# Nanobody design against ribonuclease DdI

The target is ribonuclease DdI from *Dictyostelium discoideum*.

Target sequence: SSKPGDFDFYLFVQQWIYSYCDSQTCIQNKEREAFTIHGLWPENSDGSYPSFCSGPSFNVNAIQDLEDQLNFDWPSLTGPNTDFWTHEFSKHGTCSITGPITDIHDYFATGIKLYTEFNITAALESENIYPSDSNTYKPVDITNAITTHFGGKPGIQCSSGQLSTVAVCIDKNSLSIMDCPDLQGWSCSGSVKFPSTA

Starting nanobody, numbered sequentially along the chain: EVQVVESGGGLVQPGGSLRLSCAASGFSFSSGGADIGWYRQAPGNQHERVAIIDSAGKTYYPDSVKGRFTISRDNAKNTGYLQMNSLKSEDTAVYYCATFAERPFLGFRVYWGQGTQVTVSS

This is the structural model for those sequences.
């Protein structure tokens, strides 16, 4: 199994509900005009990453005090939230127990803290980039808005010509934003939509 | 529509072997970052994860099956496999295949099969 802490930085990954639910069948949260947390992912500059490291098994009792907030900020769109959190911790969280993050609770609490700090919608709005079913935006304008607002170059992904995912890169020791290195698969080509309906 | 179908279960004597298959459709293992997991559930128990193979081919097992079970995948056939050797009565359960699609721009999705019964008895 992979050793915890053997990675370069975190990707903190948020997904746009309308873009996701346009291409996938969603059973919940599909009317929310929001980015929500996908995950906090140990990552290496070369695009490799650890997964399924040795560590504690996920236990929802460890995050009982956070559960209401996680249901809102870190929901599953396709099934039970606890299955989603179990997977995210098993695959990524176990590899994140390094120093600033010491247990299951720290992992999810850090995700909530980063979500509050990195409000993607607010960053885009600050440069007049709004959800719209008619407007399109250049990817560079999206990444520049986020860079200007948060102080670190993000990664973005698109699906079917729509902005679907934004990642900010987080230093593994300080938990502060840093520039994302150029990672394969974290750019969009051509003009993109930012849908205001699913 | 994504579907996952298990096969290969049955009745086997202690010490015997079975090979389970997990065929997926509507989703390609080759084009996504799919992980494949095998889980089992005996009556009155919770699901137990018995094997994971990630998209890079790295495998993970709990101590209860390590050395006896081997997970593998054939991305071209869109199929995962669980080779179960040295079977014990304790291995009797319904075995479920799960595929986890976690492509960054498509979010987390899990697809479960219907289950296949494995019975180990003399």
């Amino acid at each position: 199994s992979s050793k915890p802490g053997d990675f370069d930085f975190y990707l903190f990954v948020q997904q746009w509900i309308y873009s996701y639910c346009d291409s996938q069948t969603c059973i919940q949260n599909k009317e929310r005009e929001a980015f929500t947390i996908h995950g906090l992912w140990p990552e290496n500059s070369d695009g490799s990453y650890p997964s399924f490291c040795s560590g504690p098994s996920f236990n929802v009792n460890a995050i009982q005090d956070l559960e209401d907030q996680l249901n809102f900020d870190w929901p599953s769109l396709t099934g039970p939230n606890t299955d989603f959190w179990t997977h995210e911790f098993s695959k990524h969280g176990t590899c994140s127990i390094t120093g600033p993050i010491t247990d299951i609770h720290d992992y999810f609490a850090t995700g909530i803290k980063l979500y509050t700090e990195f409000n993607i919608t607010a960053a885009l709005e600050s440069e007049n980039i709004y959800p719209s079913d008619s407007n399109t935006y250049k990817p560079v304008d999206i990444t520049n808005a986020i860079t200007t607002h948060f102080g670190g170059k993000p990664g973005i992904q698109c699906s079917s010509g729509q902005l679907s995912t934004v990642a900010v890169c987080i230093d593994k020791n300080s938990l502060s934003i840093m520039d994302c290195p150029d990672l394969q698969g974290w750019s969009c080509s051509g003009s993109v939509k930012f849908p205001s309906t699913a | 529509e994504v579907q996952v179908v298990e096969s290969g279960g049955g009745l086997v004597q202690p010490g015997g072997s079975l090979r389970l298959s997990c065929a997926a459709s509507g989703f390609s293992f080759s084009s996504g970052g799919a992980d494949i997991g095998w889980y089992r559930q005996a009556p009155g128990n919770q699901h137990e994860r018995v094997a994971i193979i990630d998209s890079a081919g790295k495998t993970y097992y709990p101590d209860s099956v390590k050395g006896r079970f081997t997970i593998s995948r054939d991305n071209a056939k869109n199929t995962g496999y669980l080779q179960m050797n040295s079977l014990k009565s304790e291995d009797t359960a319904v075995y479920y295949c799960a595929t986890f699609a976690e492509r960054p721009f498509l979010g987390f999705r899990v697809y479960w099969g219907q289950g296949t019964q494995v019975t180990v008895s003399s």

All structures here are computed models, and the binding outcomes drawn from them are predictions, not measurements.

## 1. D54Y and F105Y

Together, D54Y in CDR2 and F105Y in CDR3 are predicted to weaken binding greatly. In the starting binder, D54 hydrogen-bonds to target S51, while F105 only grazes target C158. The variant cannot be placed reliably on the target, so its contacts are unknown. A bulky ring may fit poorly where the small aspartate sits, but either change could be responsible. The starting design remains the current lead.

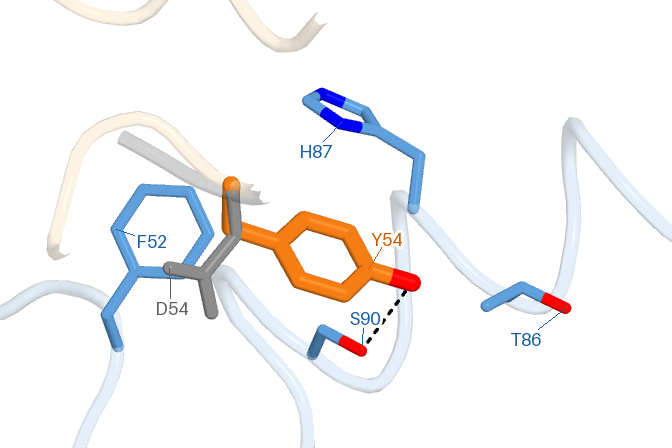
D54Y near target F52, T86, H87 and S90, with the old binder laid onto the new pose (old side chain gray, new orange, target residues blue). These views use one predicted model apiece and draw its polar contacts as dashes; the text counts only contacts that most of the models share.

## 2. R109N

R109N, in CDR3, is computed to be slightly favorable. The arginine hydrogen-bonds to target Q24 and rests against target T78; the shorter, neutral asparagine hydrogen-bonds to T78 instead. Elsewhere, binder K58 loses its hydrogen bond to target S2. An amide is a reasonable partner for threonine, though this exchange of contacts offers no clear reason for a gain. N109 is carried forward.

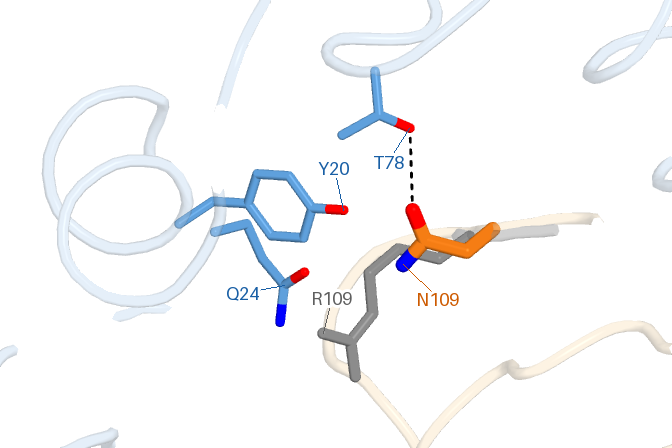
R109N with target Y20, Q24 and T78.

## 3. Y60H and R103S

With Y60H in CDR2 and R103S in CDR3, predicted binding is stronger. Like the tyrosine, H60 lies against target F52 and hydrogen-bonds to the backbone of target S51, but it trades a bond to the S51 side chain for one to the F52 backbone.

Binder R103 has no stable contact, and S103 only brushes target H38 and W41. Its neighbor P104, however, now settles against target W41 and W186 and makes a backbone hydrogen bond to target T165. Removing the long arginine may let the loop sit closer, although neither change is tested alone. Both enter the current lead.

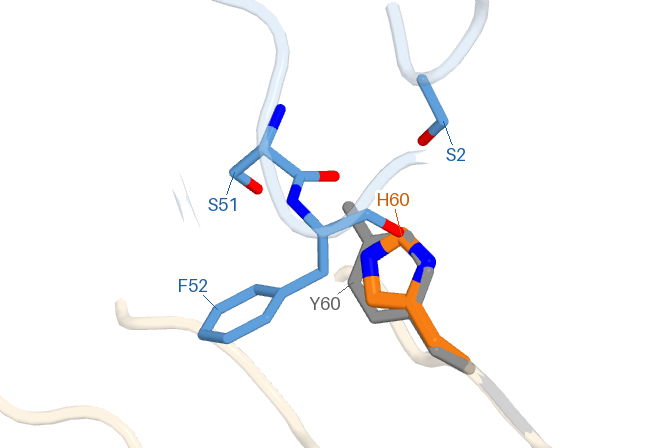
Y60H with target S2, S51 and F52.

## 4. I52R and E102S

The pairing of I52R in CDR2 with E102S in CDR3 is computed to be highly unfavorable. In the current lead, binder I52 makes nonpolar contact with target F52. Binder E102 hydrogen-bonds to target H38, H87 and H92, touches W41 and forms a salt bridge with K91, despite the like charge of nearby E88.

The variant yields no dependable pose. Serine lacks the reach and charge for that network, and arginine brings charge to a hydrophobic contact, so both are plausible causes. Neither is kept.

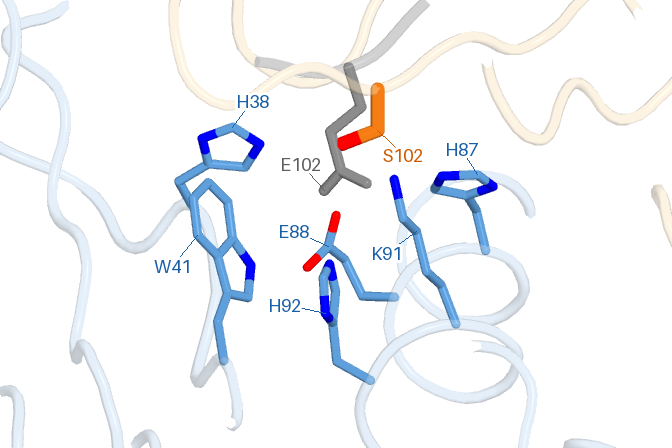
E102S among target H38, W41, H87, E88, K91 and H92.

## 5. F105Q and F108M

The CDR3 changes F105Q and F108M are predicted to diminish binding. Q105 loses the backbone hydrogen bond to target Q157 and merely skims the surrounding surface. M108 still meets target F84 and H87, but gives up the contact with D83 and the backbone bond to T78. The binder also shifts, and its E102 loses the bond to target H38. Two flexible side chains may seat the loop less firmly than the rings do. The current lead stands.

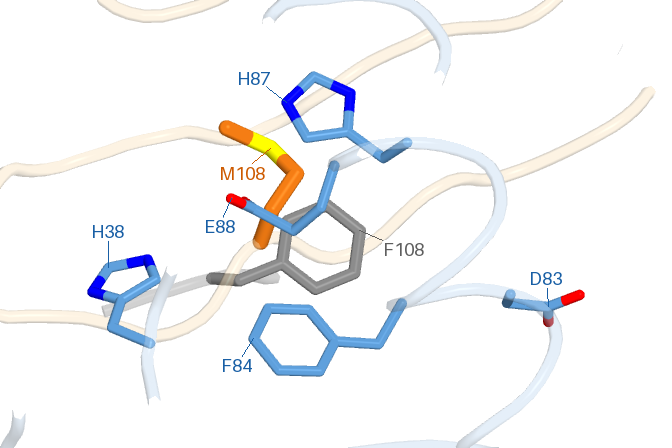
F108M with target H38, D83, F84, H87 and E88.

## 6. H60Y and N109R

When H60Y and N109R restore two starting residues, predicted binding is weaker. Y60 touches target F52 and hydrogen-bonds to target S51, but lacks histidine's bonds to their backbones. R109 bonds to target Q24, whereas N109 bonds to Y20 and T78 in the current lead. Since binder S103 is still present, it appears insufficient alone to account for the gains so far. Both reversions are dropped.

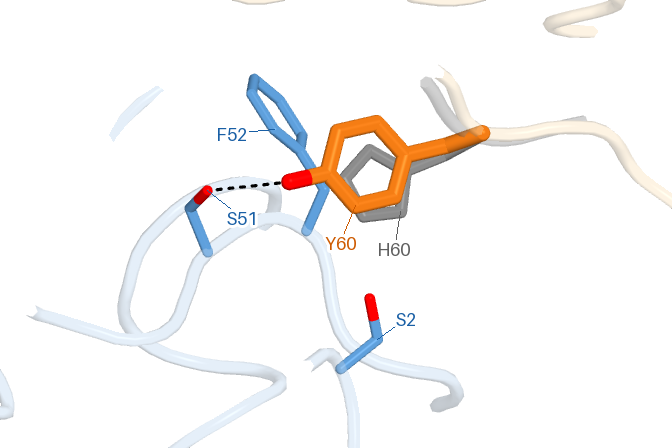
H60Y beside target S2, S51 and F52.

## 7. K58R, H60F, L106A and F108N

This step combines K58R and H60F in CDR2 with L106A and F108N in CDR3, and is predicted to weaken binding slightly. F60, with no ring nitrogens for hydrogen bonding, has no lasting contact. N108 stays on target F84 but exchanges D83 and H87 for Q15 and H38, and binder E102 loses its salt bridge to target K91.

New hydrogen bonds may cushion these losses: binder R58 reaches target S51 and the Y49 backbone, and binder D35 and R49 reach target H87 and S90, respectively. A106 preserves the backbone bond to target Y20. The set is discarded.

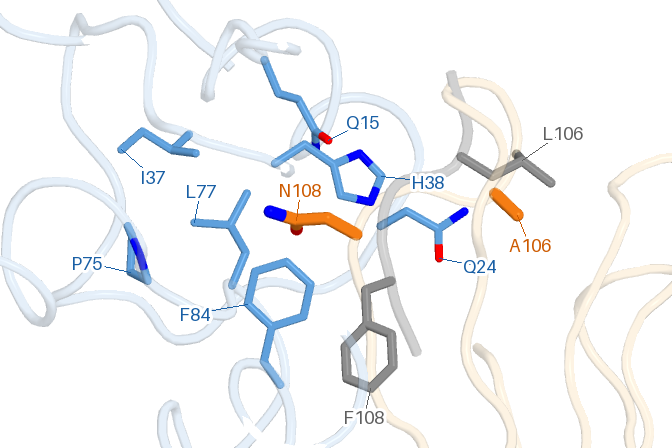
F108N and L106A with target Q15, Q24, I37, H38, P75, L77 and F84.

## 8. P104V and L106V

Placing two valines in CDR3, P104V and L106V, is computed to be unfavorable. P104 nestles against target W41, Q157 and W186 and bonds through its backbone to T165, whereas V104 hardly reaches Q157. V106 touches target Y20 and Q24 but loses the backbone bond to Y20. Binder E102 also loses its hydrogen bonds to the target histidines, suggesting that the disturbance spreads along the loop. The current lead is unchanged.

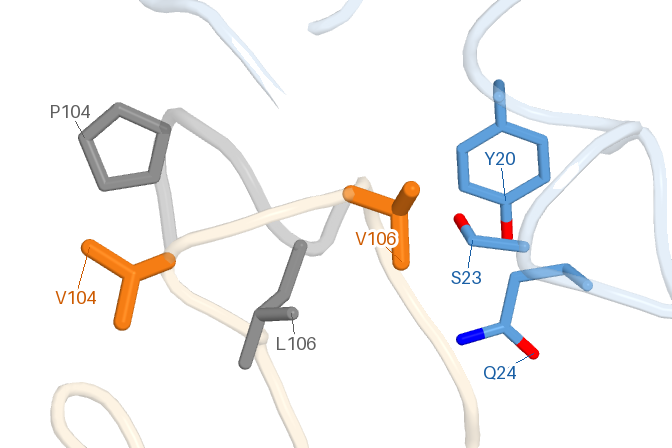
P104V and L106V near target Y20, S23 and Q24, with the old binder laid onto the new pose.

## 9. F105L and L106R

F105L and L106R, adjacent in CDR3, are predicted to boost binding. L105 replaces a backbone hydrogen bond to target Q157 with packing against Q157 and C158, so leucine may fit this strand better than the larger ring. R106 keeps the bond to target Y20, which uses the binder's backbone, and gains no evident side-chain partner. The contacts differ mainly at 105, but the two contributions are not separated. Both changes join the current lead.

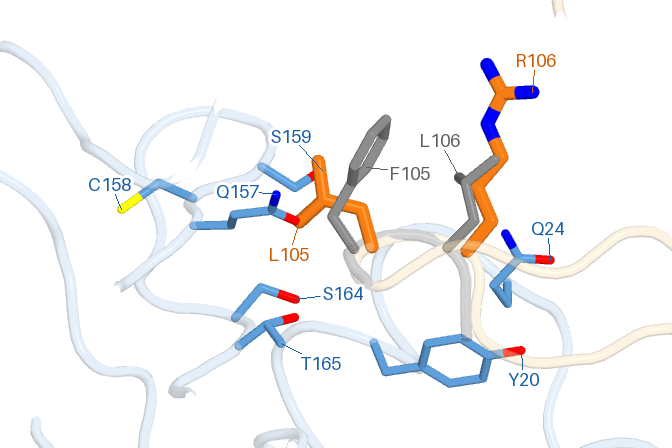
F105L and L106R with target Y20, Q24, Q157, C158, S159, S164 and T165.

## 10. K58L and H60K

After K58L and H60K in CDR2, predicted binding is about the same. Binder position 58 remains only loosely in touch with the target's N-terminus. K60 leans on target S1 instead of F52, yet retains the hydrogen bonds to the backbones of target S51 and F52. Donating to this backbone may therefore matter more than having a ring. The current lead keeps K58 and H60.

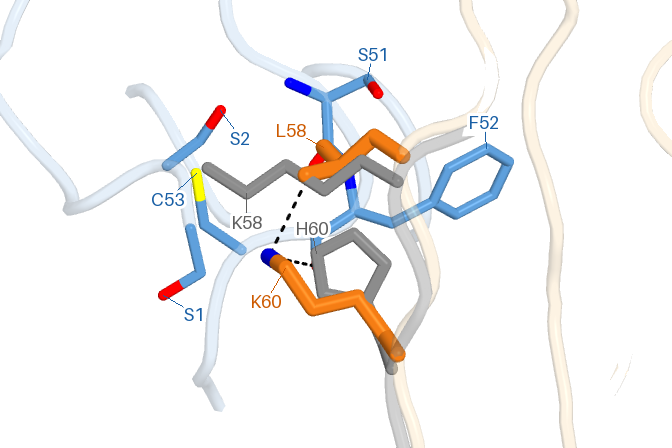
H60K and K58L with target S1, S2, S51, F52 and C53.

## 11. K58R, E102D, R106L and N109R

Predicted binding is weaker with K58R, E102D, R106L and N109R. D102 keeps the negative charge and the hydrogen bonds to target H38 and H92, but loses the bond to H87 and the salt bridge to K91. R58 adds bonds to target S1, Y49 and S51, L106 holds the backbone bond to target Y20, and position 109 switches its bond from target T78 to Q24. Aspartate's shorter reach is a likely cause, though it is not isolated. None of the changes is retained.

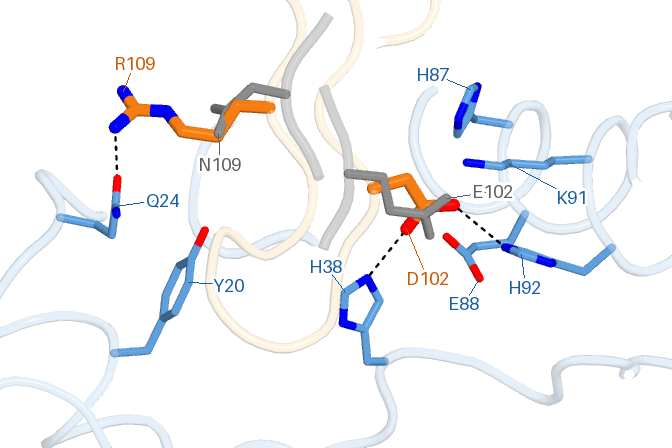
E102D and N109R with target Y20, Q24, H38, H87, E88, K91 and H92.

## 12. N109R

On its own, N109R leaves predicted binding essentially unchanged. Asparagine's hydrogen bond to target T78 gives way to packing on T78 and a bond to the backbone of target T25, apparently an even trade. Taken with the small effect in step 2, this suggests that either polar residue suits the site. N109 stays in the current lead.

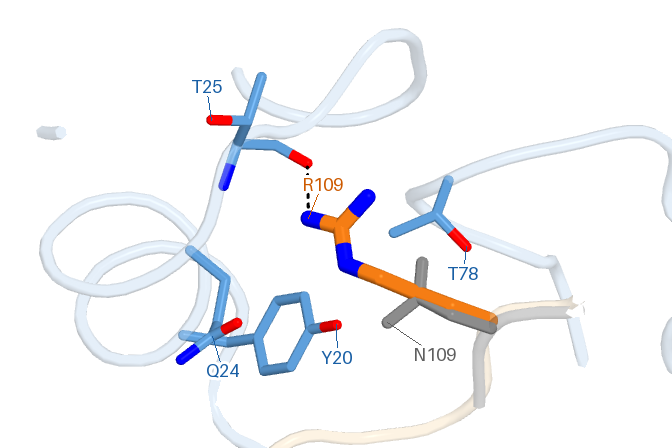
N109R with target Y20, Q24, T25 and T78.

## 13. I52Y and F108Q

I52Y in CDR2 and F108Q in CDR3 are predicted to diminish binding sharply. Both original residues cover target rings: binder I52 sits on target F52, and binder F108 on target F84 and H87. Tyrosine may be too large for the first site and glutamine too polar for the second, but the modeled pose is too uncertain to tell. Both are set aside.

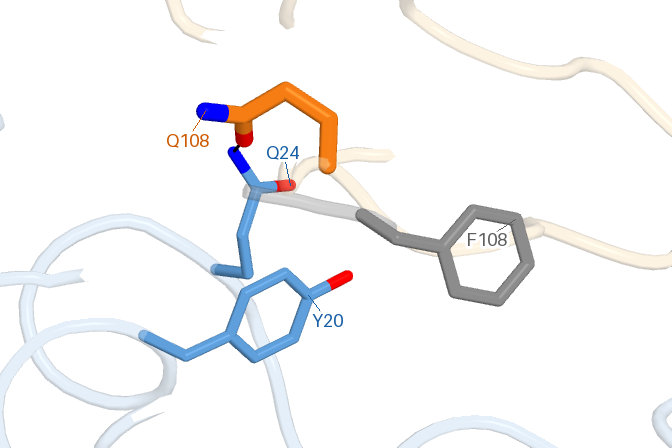
F108Q near target Y20 and Q24, with the old binder laid onto the new pose.

## 14. P104T and L105Y

With P104T and L105Y in CDR3, predicted binding is far weaker. The changes remove the rigid proline lying against target W41 and W186 and the leucine lying against target Q157 and C158. No trustworthy pose emerges to explain the loss. Tyrosine at 105 also appears in step 1, which makes it suspect, although it has a companion change each time. The current lead stands.

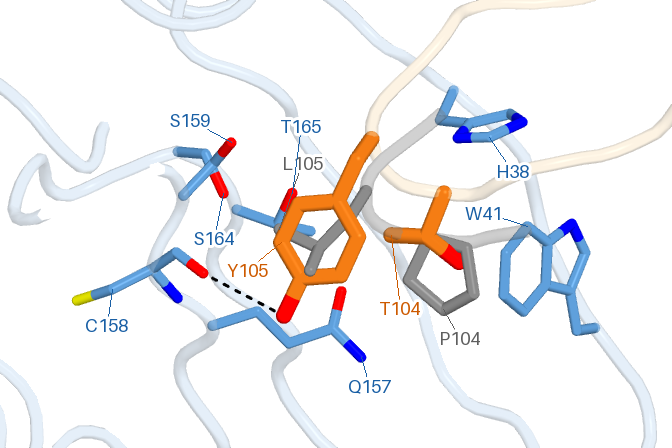
L105Y and P104T with target H38, W41, Q157, C158, S159, S164 and T165.

## 15. P104S and F108S

Introducing serines through P104S and F108S is computed to be strongly unfavorable. S104 loses the contacts with target W41 and W186, while S108 leaves target H87 and scarcely meets F84. Small polar side chains probably cannot cover these aromatic surfaces. The binder moves, bringing its framework residues Y39 and Q46 to target S90 and N59, and its D54 and E102 lose bonds to target S51 and H38. Neither serine is kept.

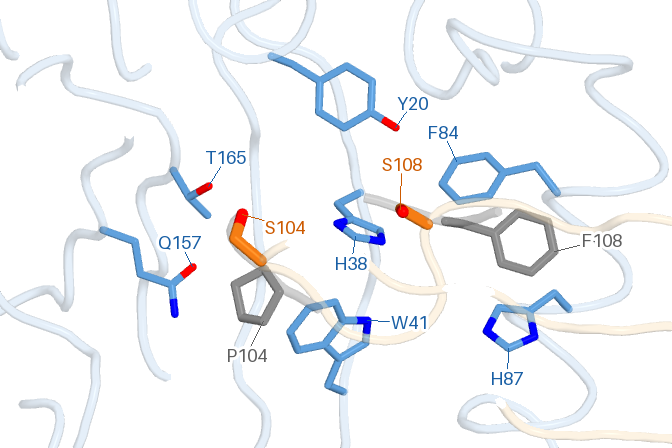
F108S and P104S with target Y20, H38, W41, F84, H87, Q157 and T165.

## 16. P104K and G107V

P104K and G107V in CDR3 are predicted to weaken binding severely. K104 only grazes target Q157 and C158, abandoning the tryptophans, and V107, like the glycine, makes just glancing contacts. The pose shifts, and binder D35 and D54 come away from target F52. Proline restricts the backbone and glycine permits turns that valine resists, so either replacement could reshape the loop. The current lead is retained.

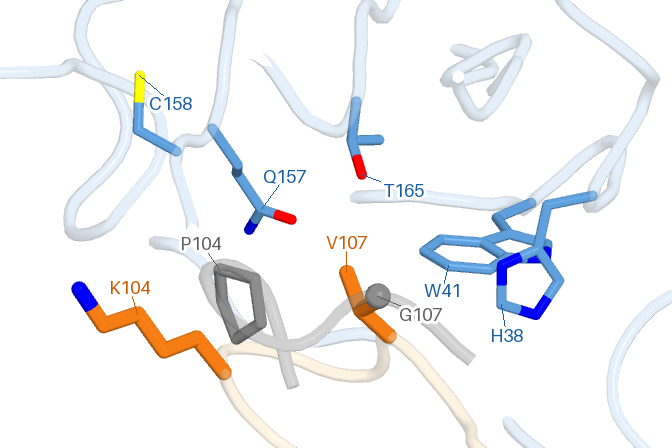
P104K and G107V near target H38, W41, Q157, C158 and T165, with the old binder laid onto the new pose.

## 17. S55F, K58R, A101L and N109R

S55F and K58R in CDR2, with A101L and N109R in CDR3, are predicted to strengthen binding slightly. F55 rests against target Y49, which the serine hardly reaches, and R58 hydrogen-bonds to target S51 and the Y49 backbone. R109 bonds to target Q24 and the T25 backbone while lying on T78. Position 101 has no stable contact before or after, and binder H60 loses its bond to the target S51 backbone.

The added aromatic contact may help, but no single change can be credited, and R58 also occurs in the unfavorable sets of steps 7 and 11. All four are carried forward.

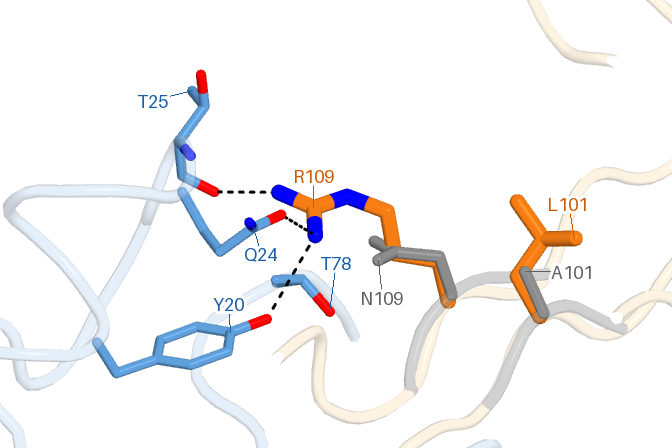
N109R and A101L with target Y20, Q24, T25 and T78.

## The resulting design

The best design overall comes from step 17, and its predicted binding is far stronger than that of the start. It carries S55F, K58R, Y60H, A101L, R103S, F105L and L106R, with position 109 back at arginine, and its interface is modeled with confidence.

Final sequence: EVQVVESGGGLVQPGGSLRLSCAASGFSFSSGGADIGWYRQAPGNQHERVAIIDFAGRTHYPDSVKGRFTISRDNAKNTGYLQMNSLKSEDTAVYYCATFLESPLRGFRVYWGQGTQVTVSS

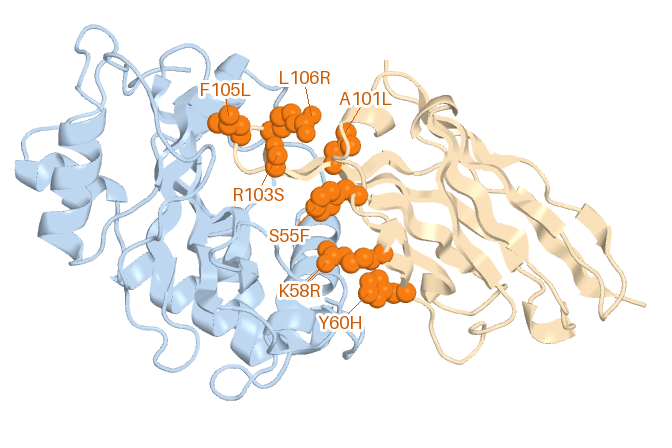
The whole final complex, with the target pale blue, the binder pale orange and side chains that differ from the start as orange spheres.

## What this target wants from a binder

In CDR3, the predictions favor glutamate at 102, long enough to reach target H38, H87, H92 and K91 together. They favor nonpolar packing around it: proline at 104 against target W41 and W186, leucine at 105 along target Q157 and C158, and phenylalanine at 108 on target F84 and H87. Position 106 meets target Y20 through its backbone, a bond that leucine, alanine and arginine all support. Position 109 accepts asparagine or arginine.

In CDR2, the favored designs surround the target loop from Y49 to F52. Binder I52 supplies hydrophobic contact, D54 bonds to target S51, and a donor such as histidine or lysine at 60 reaches the target backbone. Binder F55 and R58 extend this patch as part of a small predicted gain. Binder D35 in CDR1 and F100 in CDR3 also contact the target, but are never varied.

The predictions disfavor designs that shorten binder E102, replace P104, G107 or F108, put tyrosine at 105, or add bulk at 52 or 54. Each of these warnings comes from combined changes, so the cost of any one substitution remains an inference.